Engineer: One isoleucine in the target, a DUF4489 domain-containing protein from Clostridium, meets our 63-residue minibinder with both its backbone and its side chain.

The target sequence is: MPQNLVLRTGSTNLTNVSKIVTTPILLTGTAASTAILQTIPITLNNINSSVLLTGTITFTIQDTVADNTIGPLSLQILRSVNGVNTIIYRSDFLYELIPYLTNLNMSYQFGFQWIDNPSSSLCPDPCLNSTDTCVNSPINYTFQIATLGLPNTTQSAGLVAQDYYSLTLVEISK

The starting binder is: MTEEEAIRWFRERVREQREEWERLRREGKLAPDLPPYDEEAMLRKFENFVRRLYRRIRERRRQ

The two are predicted to dock like this:
């Protein structure tokens, strides 16, 4: 055998959305809330493929009082197929603050990598040997930030001007 | 907010997060391959954060 190289020919099903924020995307208040960053559609070349989701998101926490306790935040990724939403990724995290300052303004960077298997939403019939039961519908992946409530009304968390995100979806054939 | 009040506040948030995860799972809104919510790990993270924060505050007040 002359070579054992495995080459993928043809087009790669890859989408990237990268944005530098100009209009803030903020969570505020002591009640649960979410804010959408981006929705990215993809239609798979192969219905049984996985989707690699990867990206970087920067965000900023602001607080105007001297009691700078930080509430938990999450990144959520939702898969939507035919109007049915499923959370396929959720990372809950906490940020450590520098001691009590008035006018807290801290920037952070979060990276993620996750593999989603959407076939259960595309092929809900457990018998996957029939193409009549599988519909290769477009998939929407929504990236959002969420909180169950910030600790006080003077705190905000999210993306302000000059924050950015870069989000990539790649189809991985089985 | 005192150190004890902050710890209590974070414990309540972690309980609410676990309850939300359990509800979403019962409703079929979570992908089945997501791990269960690790409440103990989250409590450790939040309490350690709060204790470190309040230790730093006390040290700055002494100086």
């Amino acid at each position: 055998m002359p070579q054992n190289l495995v080459l993928r020919t043809g087009s790669t099903n890859l989408t990237n959305v990268s944005k530098i924020v100009t209009t803030p995307i903020l969570l505020t208040g002591t009640a649960a809330s979410t804010a959408i960053l981006q929705t990215i559609p993809i239609t798979l070349n192969n219905i049984n493929s996985s989707v690699l989701l990867t990206g970087t998101i920067t965000f900023t926490i602001q607080d105007t009082v001297a009691d700078n306790t930080i509430g938990p935040l999450s990144l959520q990724i939702l898969r939507s197929v035919n109007g049915v939403n499923t959370i396929i990724y959720r990372s809950d995290f906490l940020y450590e603050l520098i001691p009590y300052l008035t006018n807290l303004n801290m920037s952070y960077q979060f990276g993620f990598q996750w593999i989603d298997n959407p076939s259960s939403s595309l092929c809900p019939d457990p018998c996957l040997n029939s193409t009549d039961t599988c519909v290769n519908s477009p998939i929407n992946y929504t990236f959002q930030i969420a909180t169950l409530g910030l600790p006080n009304t003077t705190q905000s968390a999210g993306l302000v001007a000059q924050d950015y995100y870069s989000l990539t979806l790649v189809e991985i054939s089985k | 907010m005192t150190e004890e009040e902050a710890i209590r506040w974070f414990r309540e948030r972690v309980r609410e997060q676990r309850e939300e995860w359990e509800r979403l799972r019962r409703e079929g809104k979570l992908a089945p391959d997501l791990p269960p919510y690790d409440e103990e790990a989250m409590l450790r993270k939040f309490e350690n954060f709060v204790r470190r924060l309040y230790r730093r505050i006390r040290e700055r007040r002494r100086q």

How do they fit together?

Analyst: That residue is Ile87, on a target strand. It forms backbone hydrogen bonds with Lys29 and Ala31 in the loop between the binder's two helices. The first helix reaches target Pro72, Leu148 and Pro151, and the second lies along target Asp92 to Tyr100. All structures and changes in binding here are computed, not measured. Each candidate is compared with the parent, the best design so far.

Engineer: Would Ala31Met+Asp33Thr be preferred over the parent?

Analyst: No, the parent is predicted to bind far better. Binder Ala31 bonds to target Ile87 and nestles against Ile88, while Asp33 only grazes the target. The candidate has no reliable pose. Methionine may crowd the backbone pairing, but the two changes aren't separated.

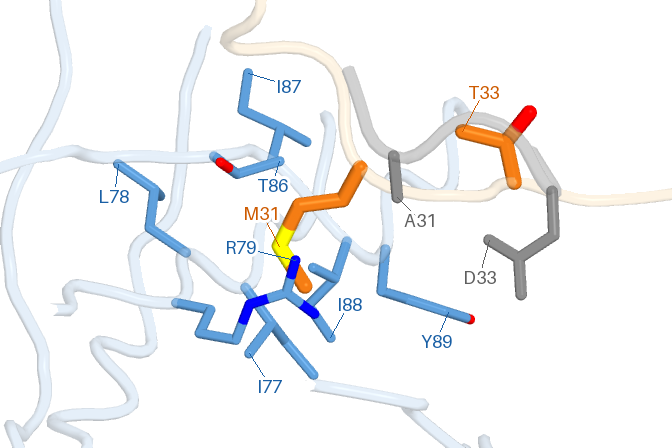
Ala31Met+Asp33Thr laid onto the parent's pose near target Ile87 and Ile88, with old side chains gray, new ones orange and target residues blue. Dashes in these pictures mark polar contacts in a single prediction; the discussion ignores those that don't recur across predictions.

Engineer: Which way does binding move with Ala31Gly+Leu34Val?

Analyst: Downward, in the prediction, with no trustworthy placement. Binder Leu34 normally rests against target Ile87, Ile88 and Trp114. Both changes trim nonpolar contact, and glycine may also loosen the loop.

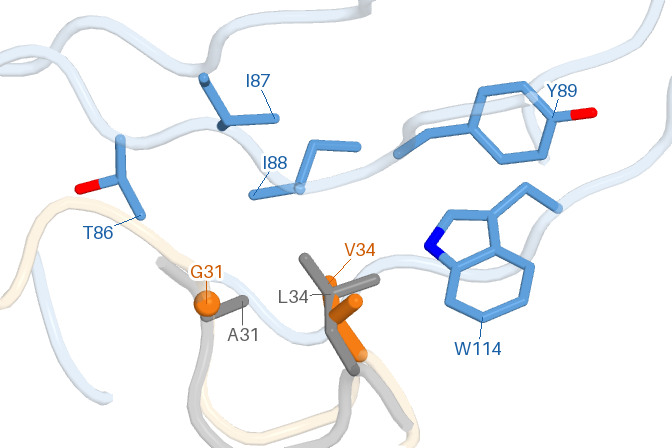
Ala31Gly+Leu34Val near target Ile87, Ile88 and Trp114.

Engineer: Is Glu20Leu+Phe49Ala a stronger binder or a weaker one?

Analyst: Neither; it is predicted to bind equivalently. Binder position 20 loses its salt bridge to target Arg90, and Ala49 only brushes Leu94 and Glu96, which the ring lay against. A new hydrogen bond from binder Lys45 to the backbone of target Asp92 may compensate.

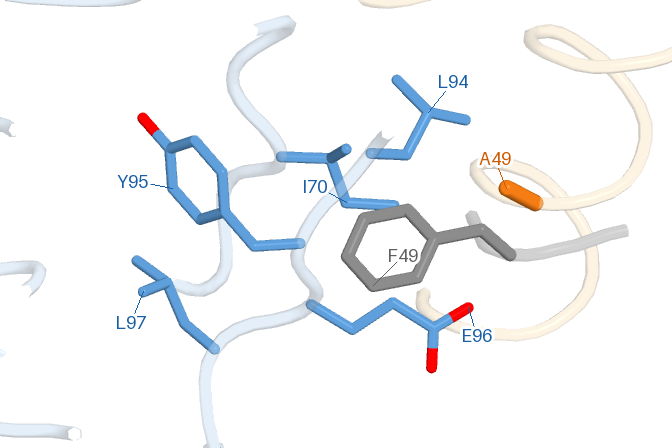
Phe49Ala near target Ile70, Leu94 and Glu96.

Engineer: Does Arg13Glu+Met42Leu hurt?

Analyst: Yes, it lowers predicted binding and leaves the pose uncertain. In the parent, Arg13 skims target Leu148 and Met42 leans on target Asp92. Either the charge reversal or the shorter, branched leucine could be responsible.

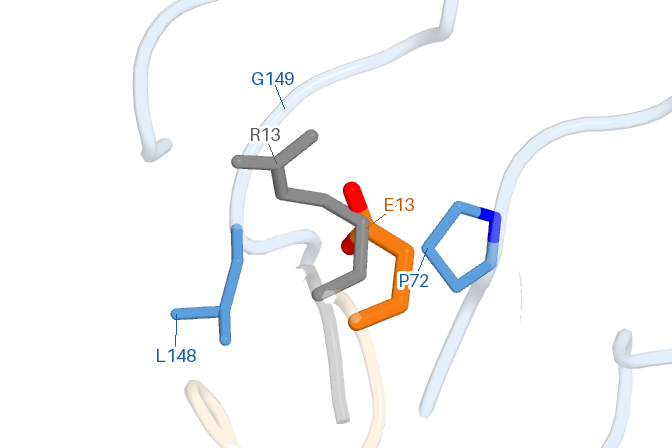
Arg13Glu near target Pro72, Leu148 and Gly149.

Engineer: Would Leu34Gln be favored over the parent?

Analyst: No, the parent is expected to bind far better, and no dependable complex emerges. This change stands alone, so binder Leu34 matters. A polar amide is probably a poor cover for the greasy patch at target Ile87 and Ile88.

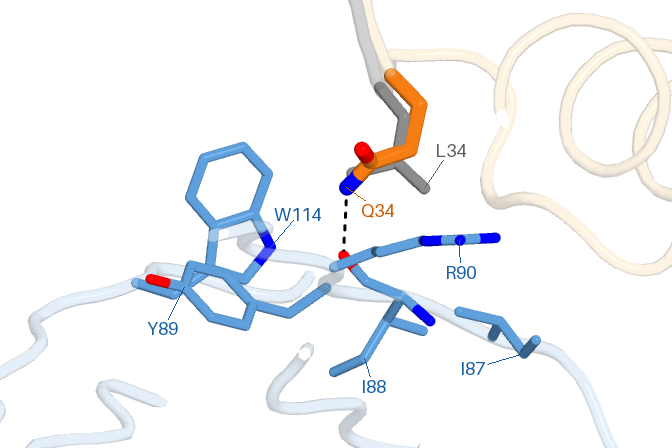
Leu34Gln near target Ile87, Ile88 and Trp114.

Engineer: Where does Leu30Gly take binding?

Analyst: Sharply downward in the model, without a settled pose. Binder Leu30 touches target Ile87 and sits between the loop residues that bond to its backbone. Glycine removes that side chain and probably makes the pairing harder to hold.

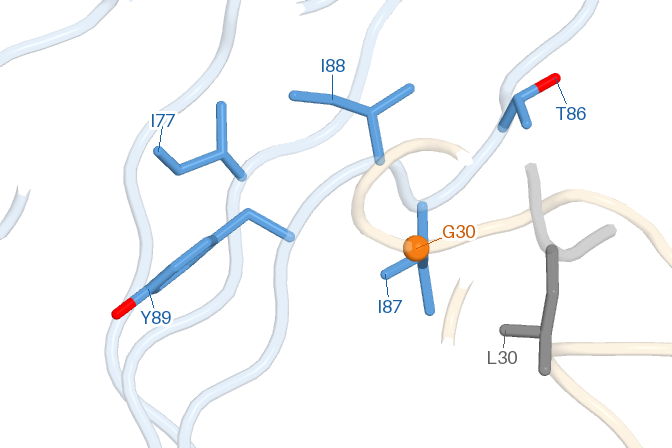
Leu30Gly laid onto the parent's pose near target Thr86, Ile87 and Ile88.

Engineer: Is Leu30Asp+Arg56His stronger or weaker?

Analyst: Much weaker, by prediction, and it can't be placed reliably. Aspartate replaces the leucine beside target Ile87 with a charge, while histidine replaces the arginine that pairs with target Glu96. Losing Leu30 may be enough, given the glycine result.

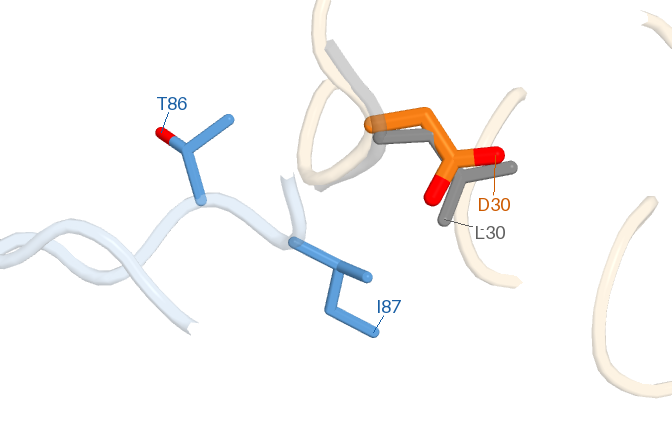
Leu30Asp near target Thr86 and Ile87.

Engineer: Does Trp9Gln+Leu53Ile harm binding?

Analyst: No, predicted binding is essentially unchanged. Gln9 gives up the tryptophan's contacts with target Pro72, Leu150 and Pro151, while Ile53 still meets target Pro99. New hydrogen bonds, from binder Gln17 to target Arg90 and binder Tyr37 to target Asp92, may offset the loss.

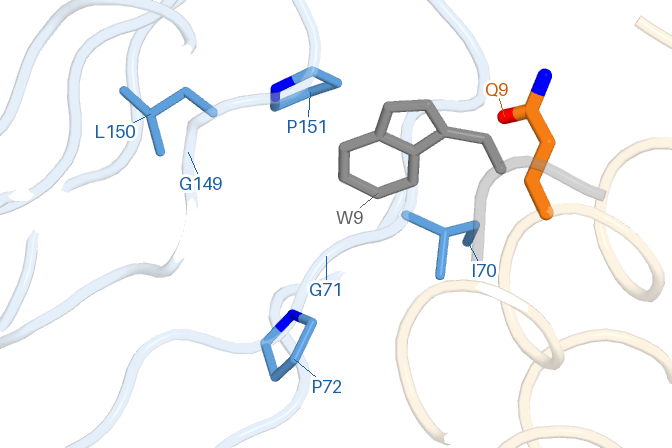
Trp9Gln near target Pro72, Leu150 and Pro151.

Engineer: Would Leu34Ala+Arg56Glu be preferred?

Analyst: No, the parent wins by a wide predicted margin, and the candidate's pose is unresolved. Alanine has little reach toward the target's isoleucines, and glutamate could repel target Glu96 where arginine forms a salt bridge. Their shares can't be told apart.

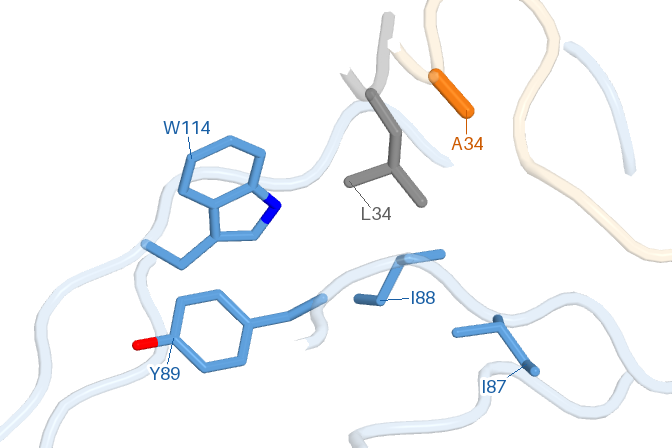
Leu34Ala near target Ile87, Ile88 and Trp114.

Engineer: Which direction does Phe49Val move binding?

Analyst: Nowhere; the prediction stays flat. Valine still reaches target Leu94 and Glu96, and contacts elsewhere are both gained and lost, including loss of the Glu20 salt bridge. Binder position 49 doesn't seem to need a ring.

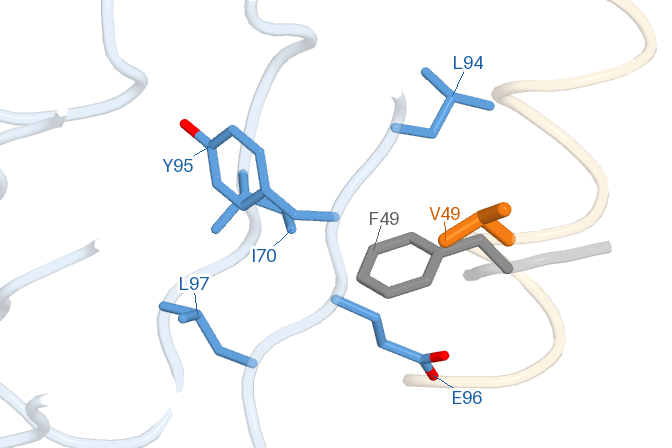
Phe49Val near target Leu94 and Glu96.

Engineer: Does Phe10Trp make a stronger or a weaker binder?

Analyst: A stronger one, as modelled, and it becomes the parent. Phenylalanine touches target Ile70, whereas tryptophan spreads across Gly71, Pro72, Leu148 and Pro151. Proline rings and leucine plausibly suit its broad aromatic face. The pose shifts, bringing binder Arg13 and Phe46 against target Leu148 and breaking the salt bridge between binder Glu20 and target Arg90.

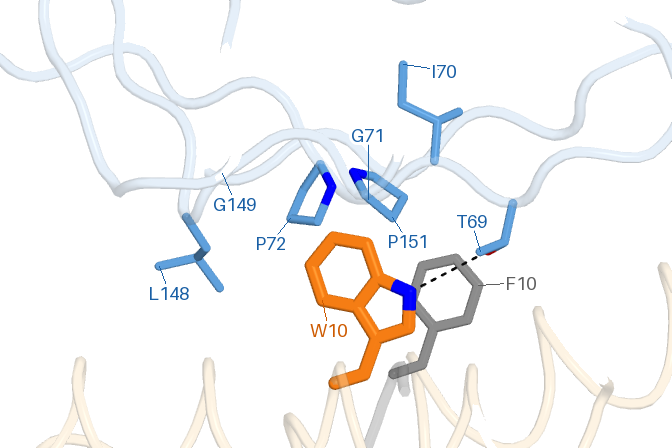
Phe10Trp near target Ile70, Gly71, Pro72, Leu148 and Pro151.

Engineer: Does Trp10Glu+Leu34Tyr hurt?

Analyst: Yes, severely in the prediction, leaving no credible pose. Glutamate brings a charge to the nonpolar surface around target Pro72, and tyrosine may fit poorly where leucine meets target Ile87 and Ile88. Either could explain it.

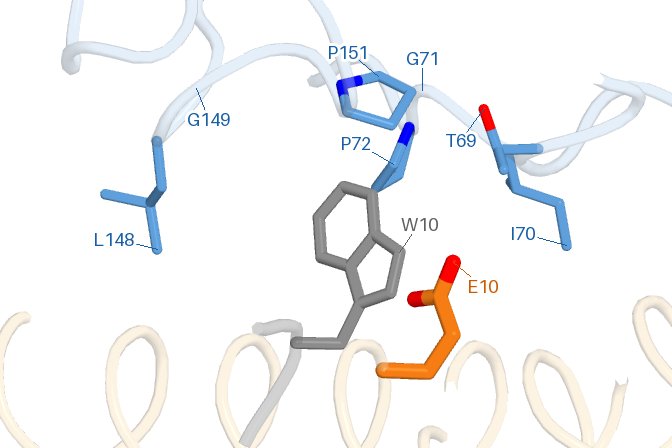
Trp10Glu near target Pro72, Leu148 and Pro151.

Engineer: Would Gln17Glu be chosen over the parent?

Analyst: No; neither is predicted to bind better. Glutamate keeps the contact with target Leu148 and adds a salt bridge to target Arg90. The cost of shedding water from those charges may cancel the gain.

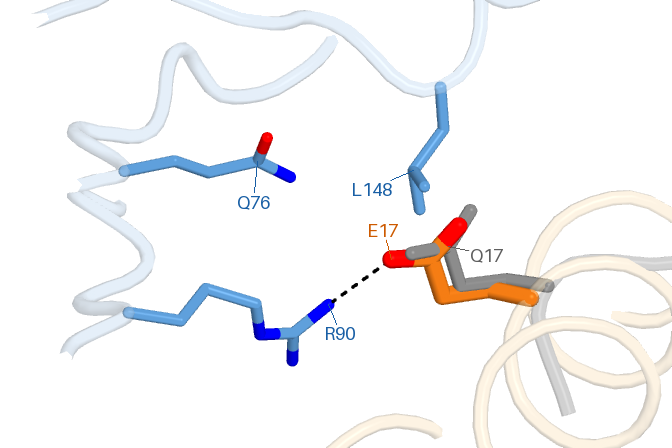
Gln17Glu near target Arg90 and Leu148.

Engineer: How does binding move with Arg13Gln?

Analyst: Steeply downward, as computed. Glutamine still touches target Leu148, but binder Trp10 and Phe46 lose that residue, and binder Met1 loses target Pro151. Arginine may steady the surrounding fit, though its own contact doesn't explain so large a drop.

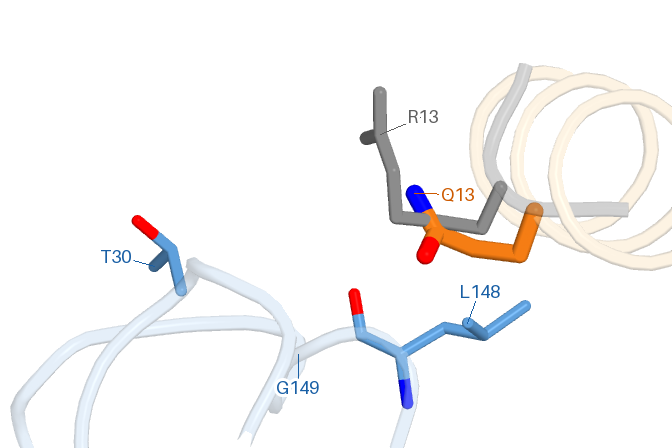
Arg13Gln near target Thr30, Leu148 and Gly149.

Engineer: Is Ala6Leu+Phe46Leu stronger or weaker?

Analyst: Stronger, by prediction, so both changes carry forward. Binder Leu6 keeps alanine's contact with target Thr69 and extends to Pro151. Binder Leu46 retains target Pro72 but loses Leu94 and Leu148. Added nonpolar cover or relieved crowding could help, but neither change is tested alone.

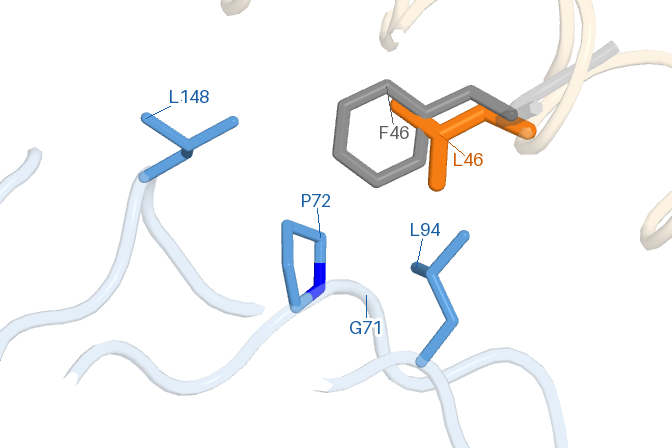
Phe46Leu near target Pro72, Leu94 and Leu148.

Engineer: Does Leu24Ala+Leu34His damage binding?

Analyst: Yes, the predicted loss is large. Binder position 24 gives up a faint contact with target Ile87, and His34 keeps Ile88 but loses Ile87. Both changes uncover the same isoleucine, which may explain the drop.

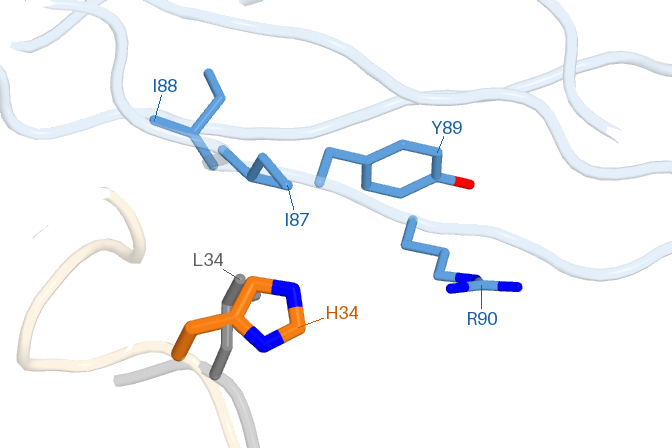
Leu34His near target Ile87 and Ile88.

Engineer: Would Trp9Phe+Phe49Ala be preferred over the parent?

Analyst: Yes, it is predicted to bind better, and both changes are kept. Binder Phe9 preserves tryptophan's contacts with target Thr30, Gly149, Leu150 and Pro151. Ala49 meets target Ile70 in place of Tyr95, Glu96 and Leu97, and binder Arg13 gains a hydrogen bond to the backbone of target Thr30. Smaller side chains may let the helices settle more snugly, but the credit belongs to the pair.

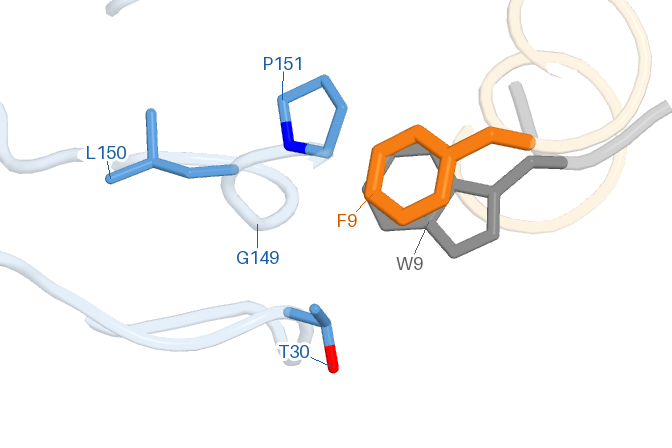
Trp9Phe near target Thr30, Gly149, Leu150 and Pro151.

Engineer: Which design is best overall?

Analyst: That one, carrying Ala6Leu+Trp9Phe+Phe10Trp+Phe46Leu+Phe49Ala. It is predicted to bind far better than the start, with a confidently modelled interface.

Its sequence is: MTEEELIRFWRERVREQREEWERLRREGKLAPDLPPYDEEAMLRKLENAVRRLYRRIRERRRQ

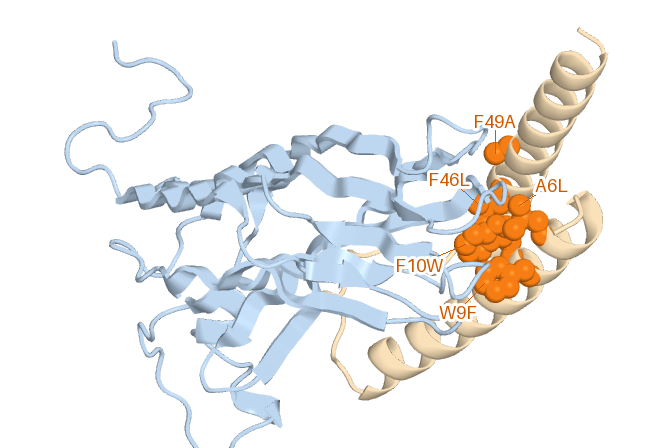
The final complex, with the target pale blue, the binder pale orange and side chains that differ from the start as orange spheres.

Engineer: So what does this target want from a binder?

Analyst: The predictions favor covering two largely nonpolar patches. At target Ile87 and Ile88, they favor backbone pairing through binder Lys29 and Ala31, supported by Leu30 and Leu34. Every candidate that replaces Leu30, Ala31 or Leu34 fares worse, most clearly implicating glycine at 30 and glutamine at 34, which are tested alone.

Around target Pro72, Leu148 and Pro151, they favor tryptophan at binder position 10, which finally also hydrogen-bonds to the backbone of target Ile70, and arginine at 13. Leu6, Phe9, Leu46 and Ala49 suit this region, though each is supported only as part of a pair. Bulk at binder position 49 looks optional, and salt bridges to target Arg90 bring no evident predicted gain. Above all, the predictions argue against shrinking the loop's leucines, making them polar, or replacing Arg13.